# A nanobody against a DUF7079 protein

The target is a DUF7079 domain-containing protein from a plant metagenome, and the sequence used may be a single domain of it.

Target sequence: MTPGRLKLWQALSTLFLDTEVGDDDFAYIARVIQETGYSVTDAQSILWGEVYPALVPNLLCVAGEWAGWSDEWLLAHLRVRGRKARRPWGFLAREMEKQWREVLGRLPPGYT

The binder is a 112-residue nanobody that starts as: EVQLVESGGGLVQAGGSLRLSCVASGITLEDNLLAWYRQPPGNERDWVATIYQGVTFYADSVKGRFTVSRDNAKNTLYLQMNSLEPEDTATYYCWDHDNRIWGQGTLVTVSS

Predicted starting complex, target first:
């Protein structure tokens, strides 16, 4: 487990808060991707394989988390994967993909 | 038509074990993001465990006591529940994220 991965987990987790997610959040996430040095491919695999399966339950809650998760909580509940993961099928994943595209749009041109 | 049917619930003494089953029809579960939720009496439905592409995730309250797994040949999702406590009393539901479908639920009652 590296400090950069934990920072990326924290940034990506904001997409799952029970609040409105907007421009400031997308820019923040894009900034963290750049600061940590993850490629788009690796950050995307971390989103779909490590963050999404652990946090999508919060999108289903009536009164879900809106203040965020502690570092300790993320370390206890998320799992580092050895293999790349595909995006899940279905409506919820397609909606999250739209938000992910917003994050990608805030990366510098040519960032890979 | 996709249908999920839970079974294996019942009355058990504290410290005991149960294995819940969720049999799917009309779709294969192999690649789907699958989860167990539970609804304690008078409370909201809470996330319990998720399995996705070989990786499992657990709520704090069940970590170390519950194990989610699946048998692709039987198209069945399982929840092995060990060291049960009265606080585990709930109706347990399986959920297929990709198809956005819930089972009907199976009642687990843990007596002290």
């Amino acid at each position: 487990m590296t400090p950069g991965r934990l920072k990326l987990w924290q940034a990506l987790s904001t997409l799952f808060l029970d609040t409105e997610v907007g421009d400031d959040d997308f820019a923040y996430i894009a900034r963290v991707i750049q600061e940590t040095g993850y490629s788009v491919t690796d950050a995307q695999s971390i989103l779909w394989g490590e963050v999404y399966p652990a946090l999508v339950p919060n999108l289903l809650c009536v009164a879900g988390e809106w203040a965020g998760w502690s570092d300790e909580w993320l370390l206890a509940h998320l799992r580092v994967r050895g293999r790349k993961a595909r995006r899940p099928w279905g409506f919820l994943a397609r909606e999250m993909e739209k938000q992910w595209r917003e994050v990608l749009g805030r990366l510098p041109p040519g960032y890979t | 038509e996709v249908q999920l049917v839970e079974s294996g619930g019942g009355l058990v003494q504290a410290g005991g074990s149960l294995r819940l089953s969720c049999v799917a029809s009309g779709i294969t579960l192999e690649d789907n993001l699958l989860a167990w939720y539970r609804q304690p009496p008078g409370n909201e439905r809470d996330w319990v465990a998720t399995i996705y592409q070989g990786v499992t995730f657990y709520a704090d309250s069940v970590k170390g006591r519950f194990t989610v797994s699946r048998d692709n040949a039987k198209n069945t999702l399982y929840l092995q529940m060990n060291s049960l406590e009265p606080e585990d009393t709930a109706t347990y539901y399986c959920w297929d994220h990709d198809n956005r479908i819930w089972g009907q639920g199976t009642l687990v009652t843990v007596s002290s």

The target's site combines helical residues, including Y52, P53, A54, P57, L60 and L92, with a loop carrying R79, R81, R86, P88 and W89. Numbering is sequential along each chain and follows no antibody scheme.

All structures and binding outcomes here are predictions, with no measurements behind them. Each mutant is made from, and compared with, the best design so far, called the incumbent. Substitutions are always in the binder.

## CDR2 and the neighboring binder loops

Here F57W is examined. Predicted binding is greatly diminished by it. In CDR2, binder F57 rests against target P53 and A54, whereas the mutant has no reliable placement on the target. The larger indole may not fit the space that the phenyl ring occupies. F57 stays.

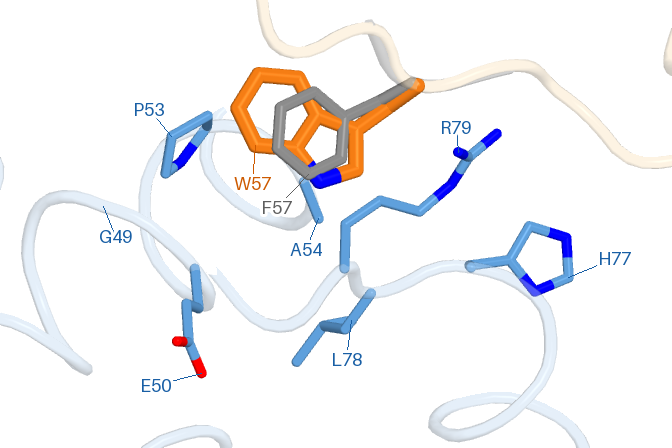
F57W laid onto the incumbent's pose, with the old side chain gray, the new one orange and target residues, including P53, A54 and R79, blue. Each close-up shows one of several predicted models, with close polar atoms joined by dashes; the text goes by what most predictions agree on, which may be fewer bonds.

The predicted affinity of D98L is severely compromised. Binder D98, in CDR3, lies against target W89 and hydrogen-bonds to its backbone. A leucine side chain cannot make that bond, which may be why no convincing complex emerges. The incumbent stands.

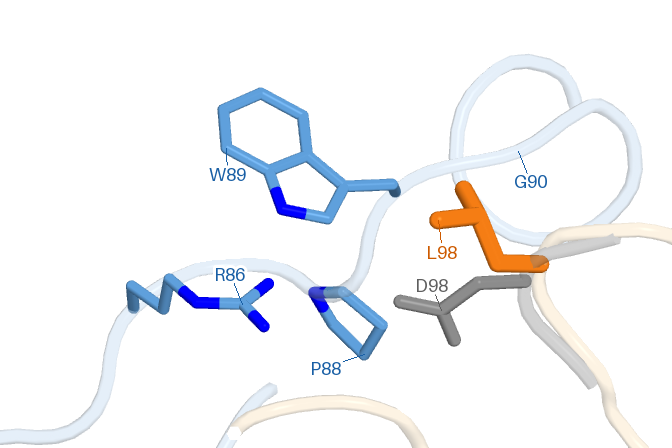
D98L overlaid on the incumbent's pose, beside target R86, P88, W89 and G90.

Predicted affinity for the L33A and T50F double mutant goes down sharply. Binder L33, in CDR1, contacts target Y52 and P53, while binder T50, in CDR2, only grazes P53. The mutant's binding mode is uncertain. Alanine could leave a gap and phenylalanine could crowd the helix, but this pair cannot separate those effects. Neither is kept.

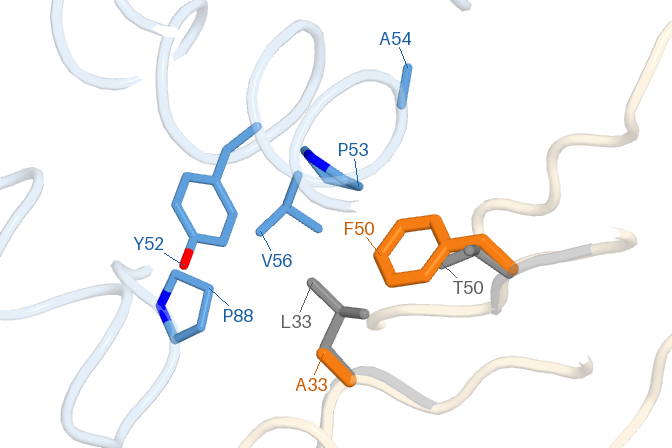
L33A and T50F on the incumbent's pose, near target Y52, P53 and V56.

Note that Y52F is expected to strengthen the complex. In CDR2, binder Y52 sits against target P53 and P88 and hydrogen-bonds to the backbone of target R86. Phenylalanine keeps both proline contacts and loses that bond, while its own backbone bonds to target R81. Aromatic faces pack well on proline rings, so the ring appears to matter more than the hydroxyl. This mutant becomes the incumbent.

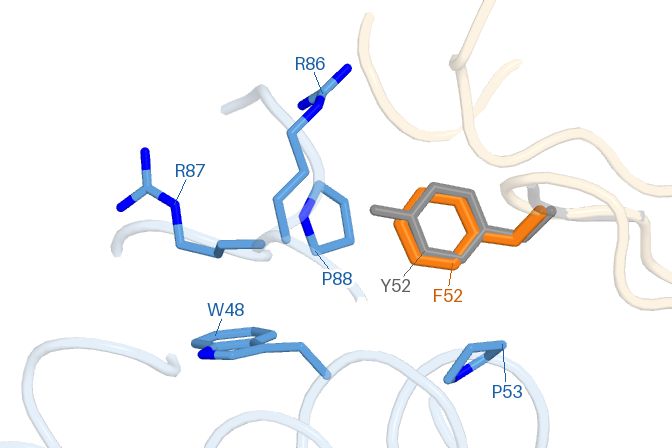
Binder substitution Y52F among target W48, P53, R86 and P88.

## The CDR2 flank and the CDR3 edge

Together, Y58F and R100Y are computed to be favorable for binding. Binder position 58, in CDR2, only brushes target H77 with either ring. In CDR3, R100 leans on target F91, and its replacement Y100 meets target L92, a plausible partner for an uncharged aromatic ring.

Elsewhere, binder framework residue Y37 gains packing against target P57 and L60 and a hydrogen bond to the P57 backbone. The binder gives up the bonds from F52 to target R81 and from D98 to target W89, along with D60's packing on target H77. Both substitutions are carried forward, though this mutant alone cannot divide the credit.

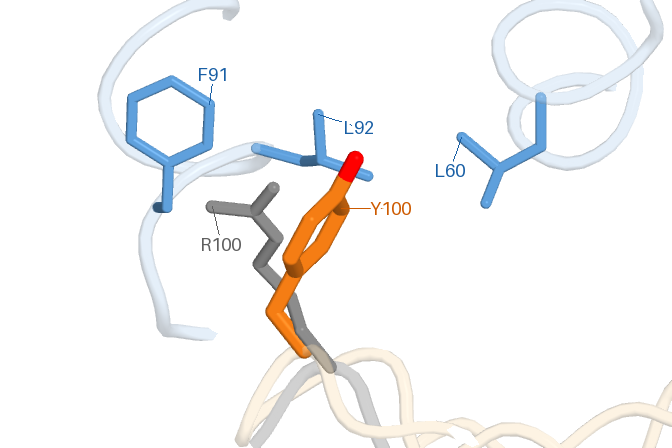
R100Y beside target L60, F91 and L92.

As a variant of the incumbent, the reversion F58Y is predicted to bind about equally well. Either residue makes only glancing contact with target H77. Since undoing Y58F costs nothing evident, R100Y is the likely source of the preceding gain. The incumbent retains F58.

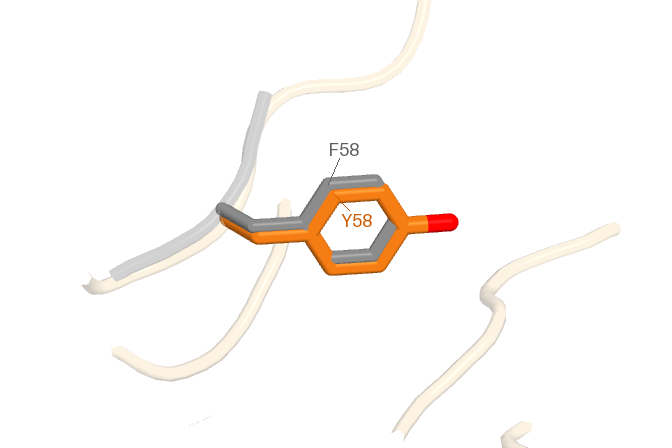
F58Y, with no target residue near enough to be drawn.

Here L33M and V55E are examined together. Modelled binding is essentially unaffected. Binder M33 keeps leucine's contacts with target Y52 and P53 and trades target V56 for P88. In CDR2, V55 rests on target R79, whereas E55 forms a salt bridge with it and lies against target R81.

Binder F57 also reaches R79, but binder Y37 loses its bond to target P57, and binder H97 leaves target V56. Gains and losses may cancel, or the salt bridge may barely repay the cost of stripping water from its charges. Neither substitution is adopted.

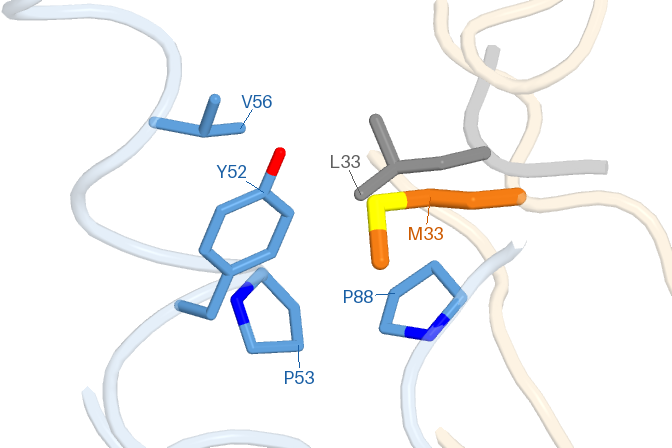
L33M with target Y52, P53, V56 and P88.

## CDR3 against target L60, W89 and L92

For W95I, predicted affinity is badly compromised. Binder W95 spans target L60 and L92, while isoleucine scarcely reaches L60. Binder H97 loses its hydrogen bond and packing with target Y52, and binder Y37 loses its bond to target P57. New contacts from binder D98 and N99 to target W89 do not compensate. The broad indole probably both covers the leucines and positions its neighbors, so W95 remains.

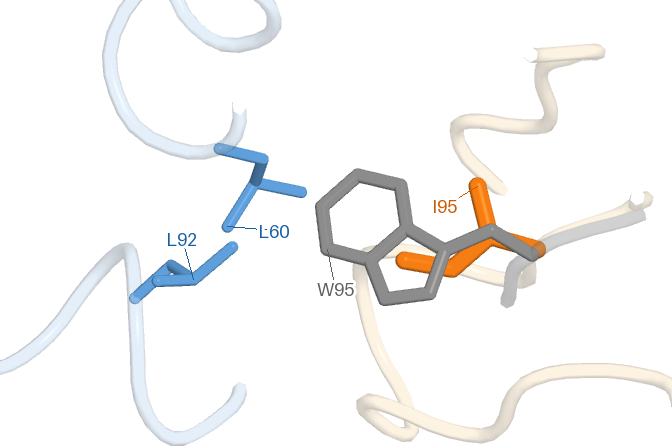
W95I facing target L60 and L92.

Predicted affinity for the D98M mutant drops steeply. In this incumbent, binder D98 forms a salt bridge with target R86 and touches target W89. With methionine, the binder finds no dependable orientation. Leucine fared similarly, suggesting that hydrophobic bulk cannot replace a small carboxylate beside this basic loop. D98 is retained.

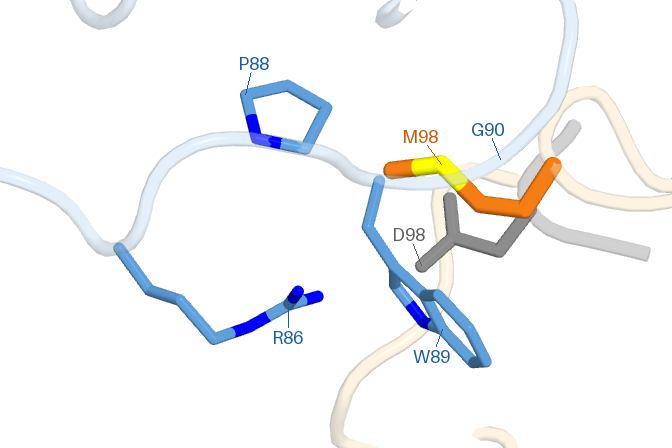
D98M superimposed on the incumbent's pose, near target R86, P88, W89 and G90.

Note that W95P with Y100I is expected to weaken the complex greatly. Binder I100 touches target L60 and F91 as well as tyrosine's partner L92, and binder D98 gains target G90. However, P95 gives up tryptophan's hold on the leucines and makes no lasting target contact. As with W95I, binder H97 leaves target Y52 and binder Y37 loses its hydrogen bond. The resemblance points toward the missing tryptophan, although Y100I is not tested alone. Both are discarded.

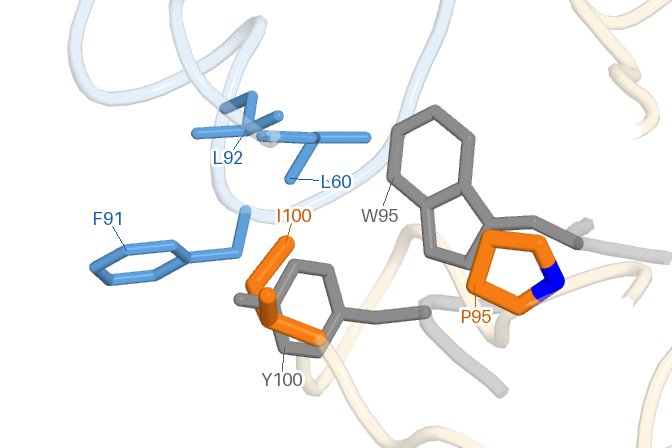
W95P and Y100I near target L60, F91 and L92.

## CDR2 between the target's helix and arginine-rich loop

V55S is predicted to be favorable for binding. Binder V55 lies against target R79, while the smaller serine only skims target R81. Other binder residues gain packing: F57 on target R79, D60 on target H77 and H97 on target P88. Meanwhile, binder Y37 loses target P57 and binder E44 loses target V62.

Serine's own contacts do not explain the gain. It may let CDR2 settle more comfortably, but F57 also reached R79 in the L33M and V55E mutant without a net benefit. V55S joins the incumbent.

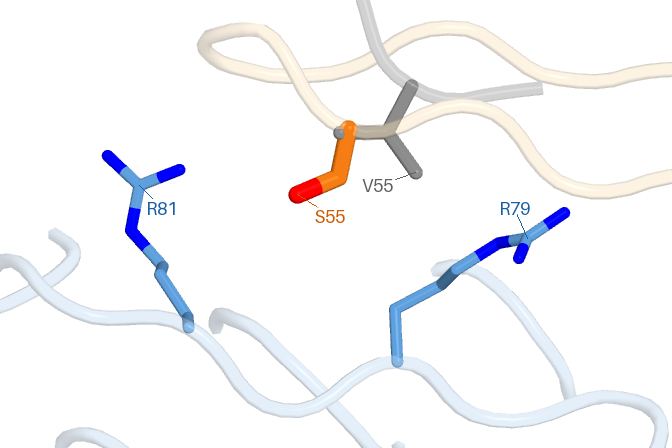
V55S next to target R79 and R81.

As a variant of this incumbent, F57D with Y100K is modelled as a far weaker binder. Binder F57 covers target P53, A54 and R79, and binder Y100 covers target L92. With both rings replaced by charged side chains, no trustworthy complex is predicted. Lost nonpolar packing is a likely cause, though each substitution's share is unknown. Both rings stay.

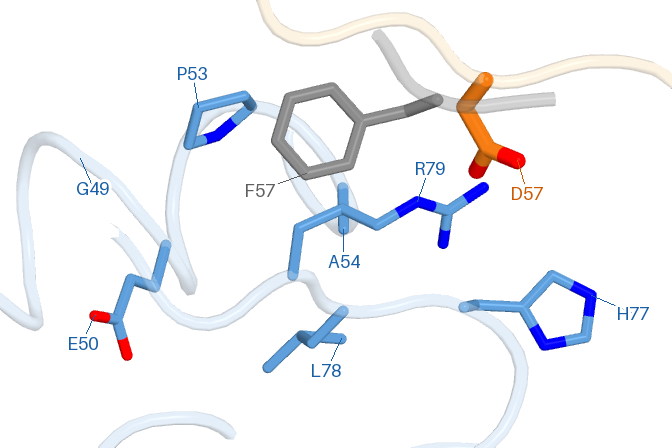
F57D with nearby target residues, including E50, P53, A54 and R79.

Here F52S is examined. Computed binding is much diminished. Binder F52 bridges target P53 and P88, and the serine mutant cannot be placed with confidence. Tyrosine and phenylalanine both reach these prolines, whereas serine is presumably too short. The incumbent is unchanged.

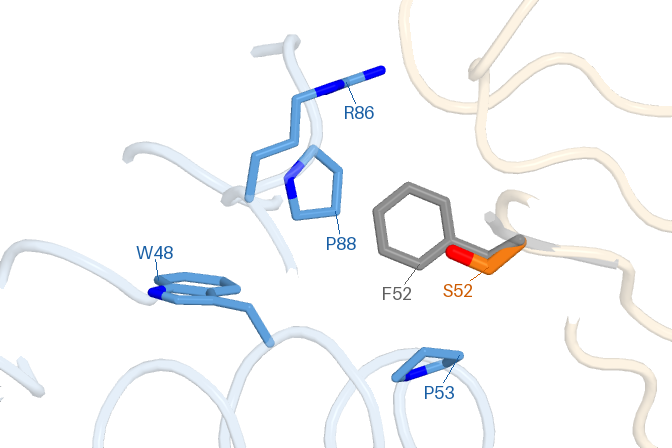
F52S on the incumbent's pose, among target W48, P53, R86 and P88.

## Around target P53 and R86

Expected affinity for L33T with D98N is heavily compromised. Binder L33 contacts target Y52 and P53, while binder D98 touches target W89 and, in this incumbent, again bonds to its backbone. The mutant has no well-defined bound arrangement. Threonine offers less nonpolar surface, and asparagine keeps aspartate's shape without its charge, so either could be responsible. Neither is carried forward.

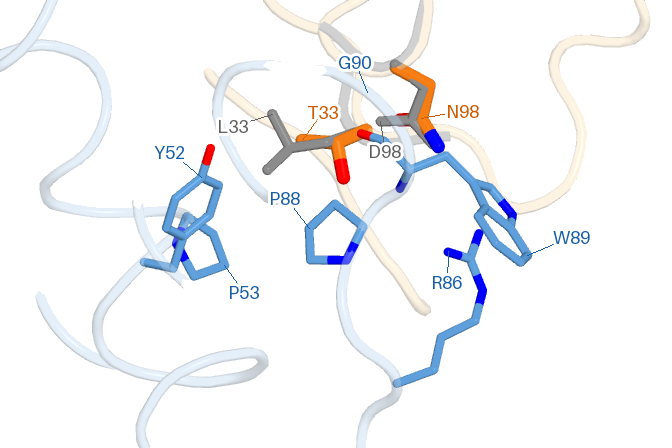
L33T and D98N laid onto the incumbent's pose, near target Y52, P53, R86 and W89.

Predicted affinity for T50F alone goes far down. Binder T50 makes marginal contact with target P53, yet phenylalanine leaves the binder without a credible docking position. A lightly touching residue does not necessarily have room to grow, and this ring probably collides with the helix or with binder neighbors. T50F could therefore account for the earlier loss alongside L33A, leaving alanine's effect unresolved. T50 stays.

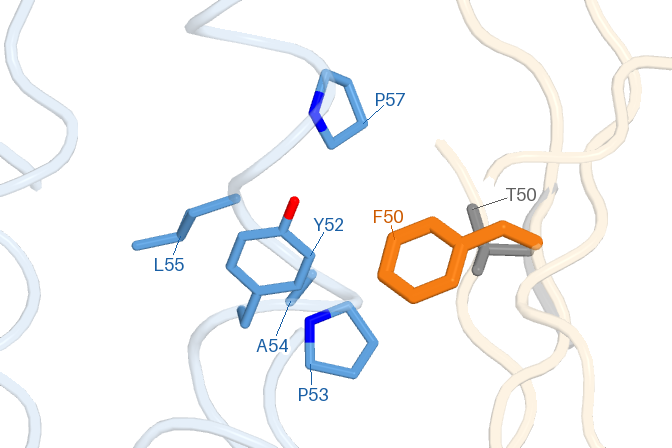
T50F overlaid on the incumbent's pose, beside target P53, A54 and P57.

Note that D31N is expected to leave the complex about as strong as before. In CDR1, binder D31 forms a salt bridge with target R86, while N31 meets it through a backbone hydrogen bond. Binder Q53 exchanges a hydrogen bond to target R81 for packing. The charge at position 31 thus seems dispensable, but with no gain the incumbent keeps D31.

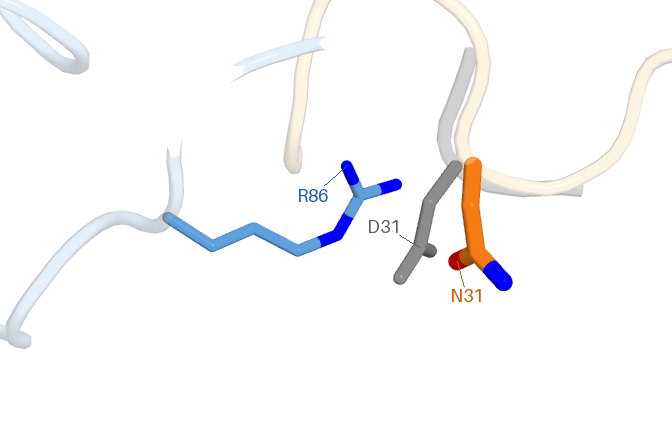
D31N beside target R86.

## The whole interface

The best design carries Y52F, V55S, Y58F and R100Y. It is predicted to bind far better than the starting nanobody, and its interface is modelled with confidence.

Final sequence: EVQLVESGGGLVQAGGSLRLSCVASGITLEDNLLAWYRQPPGNERDWVATIFQGSTFFADSVKGRFTVSRDNAKNTLYLQMNSLEPEDTATYYCWDHDNYIWGQGTLVTVSS

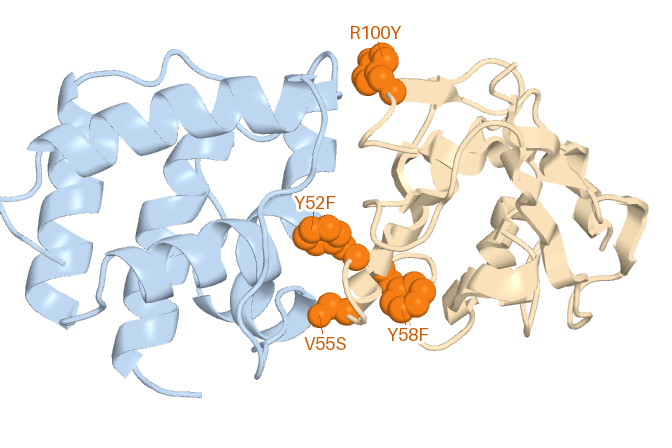
The final complex, with the target pale blue, the binder pale orange and side chains that differ from the start as orange spheres.

The predictions favor aromatic side chains of the appropriate size over the target's prolines and leucines. Binder F52 covers target P53 and P88, and binder F57 covers target P53, A54 and R79. Binder W95 spans target L60 and L92, with binder Y100 also on L92 and binder H97 bonded to target Y52.

Along the target's loop, they favor aspartate at binder position 98 and serine over valine at 55. Binder positions 31 and 58 tolerate the conservative substitutions tried. Leucine is a reasonable choice at 33, although no mutant tests that position alone.

The predictions argue against enlarging binder T50 or F57, shrinking binder F52 or W95, making position 98 hydrophobic, or placing charges at 57 and 100 together.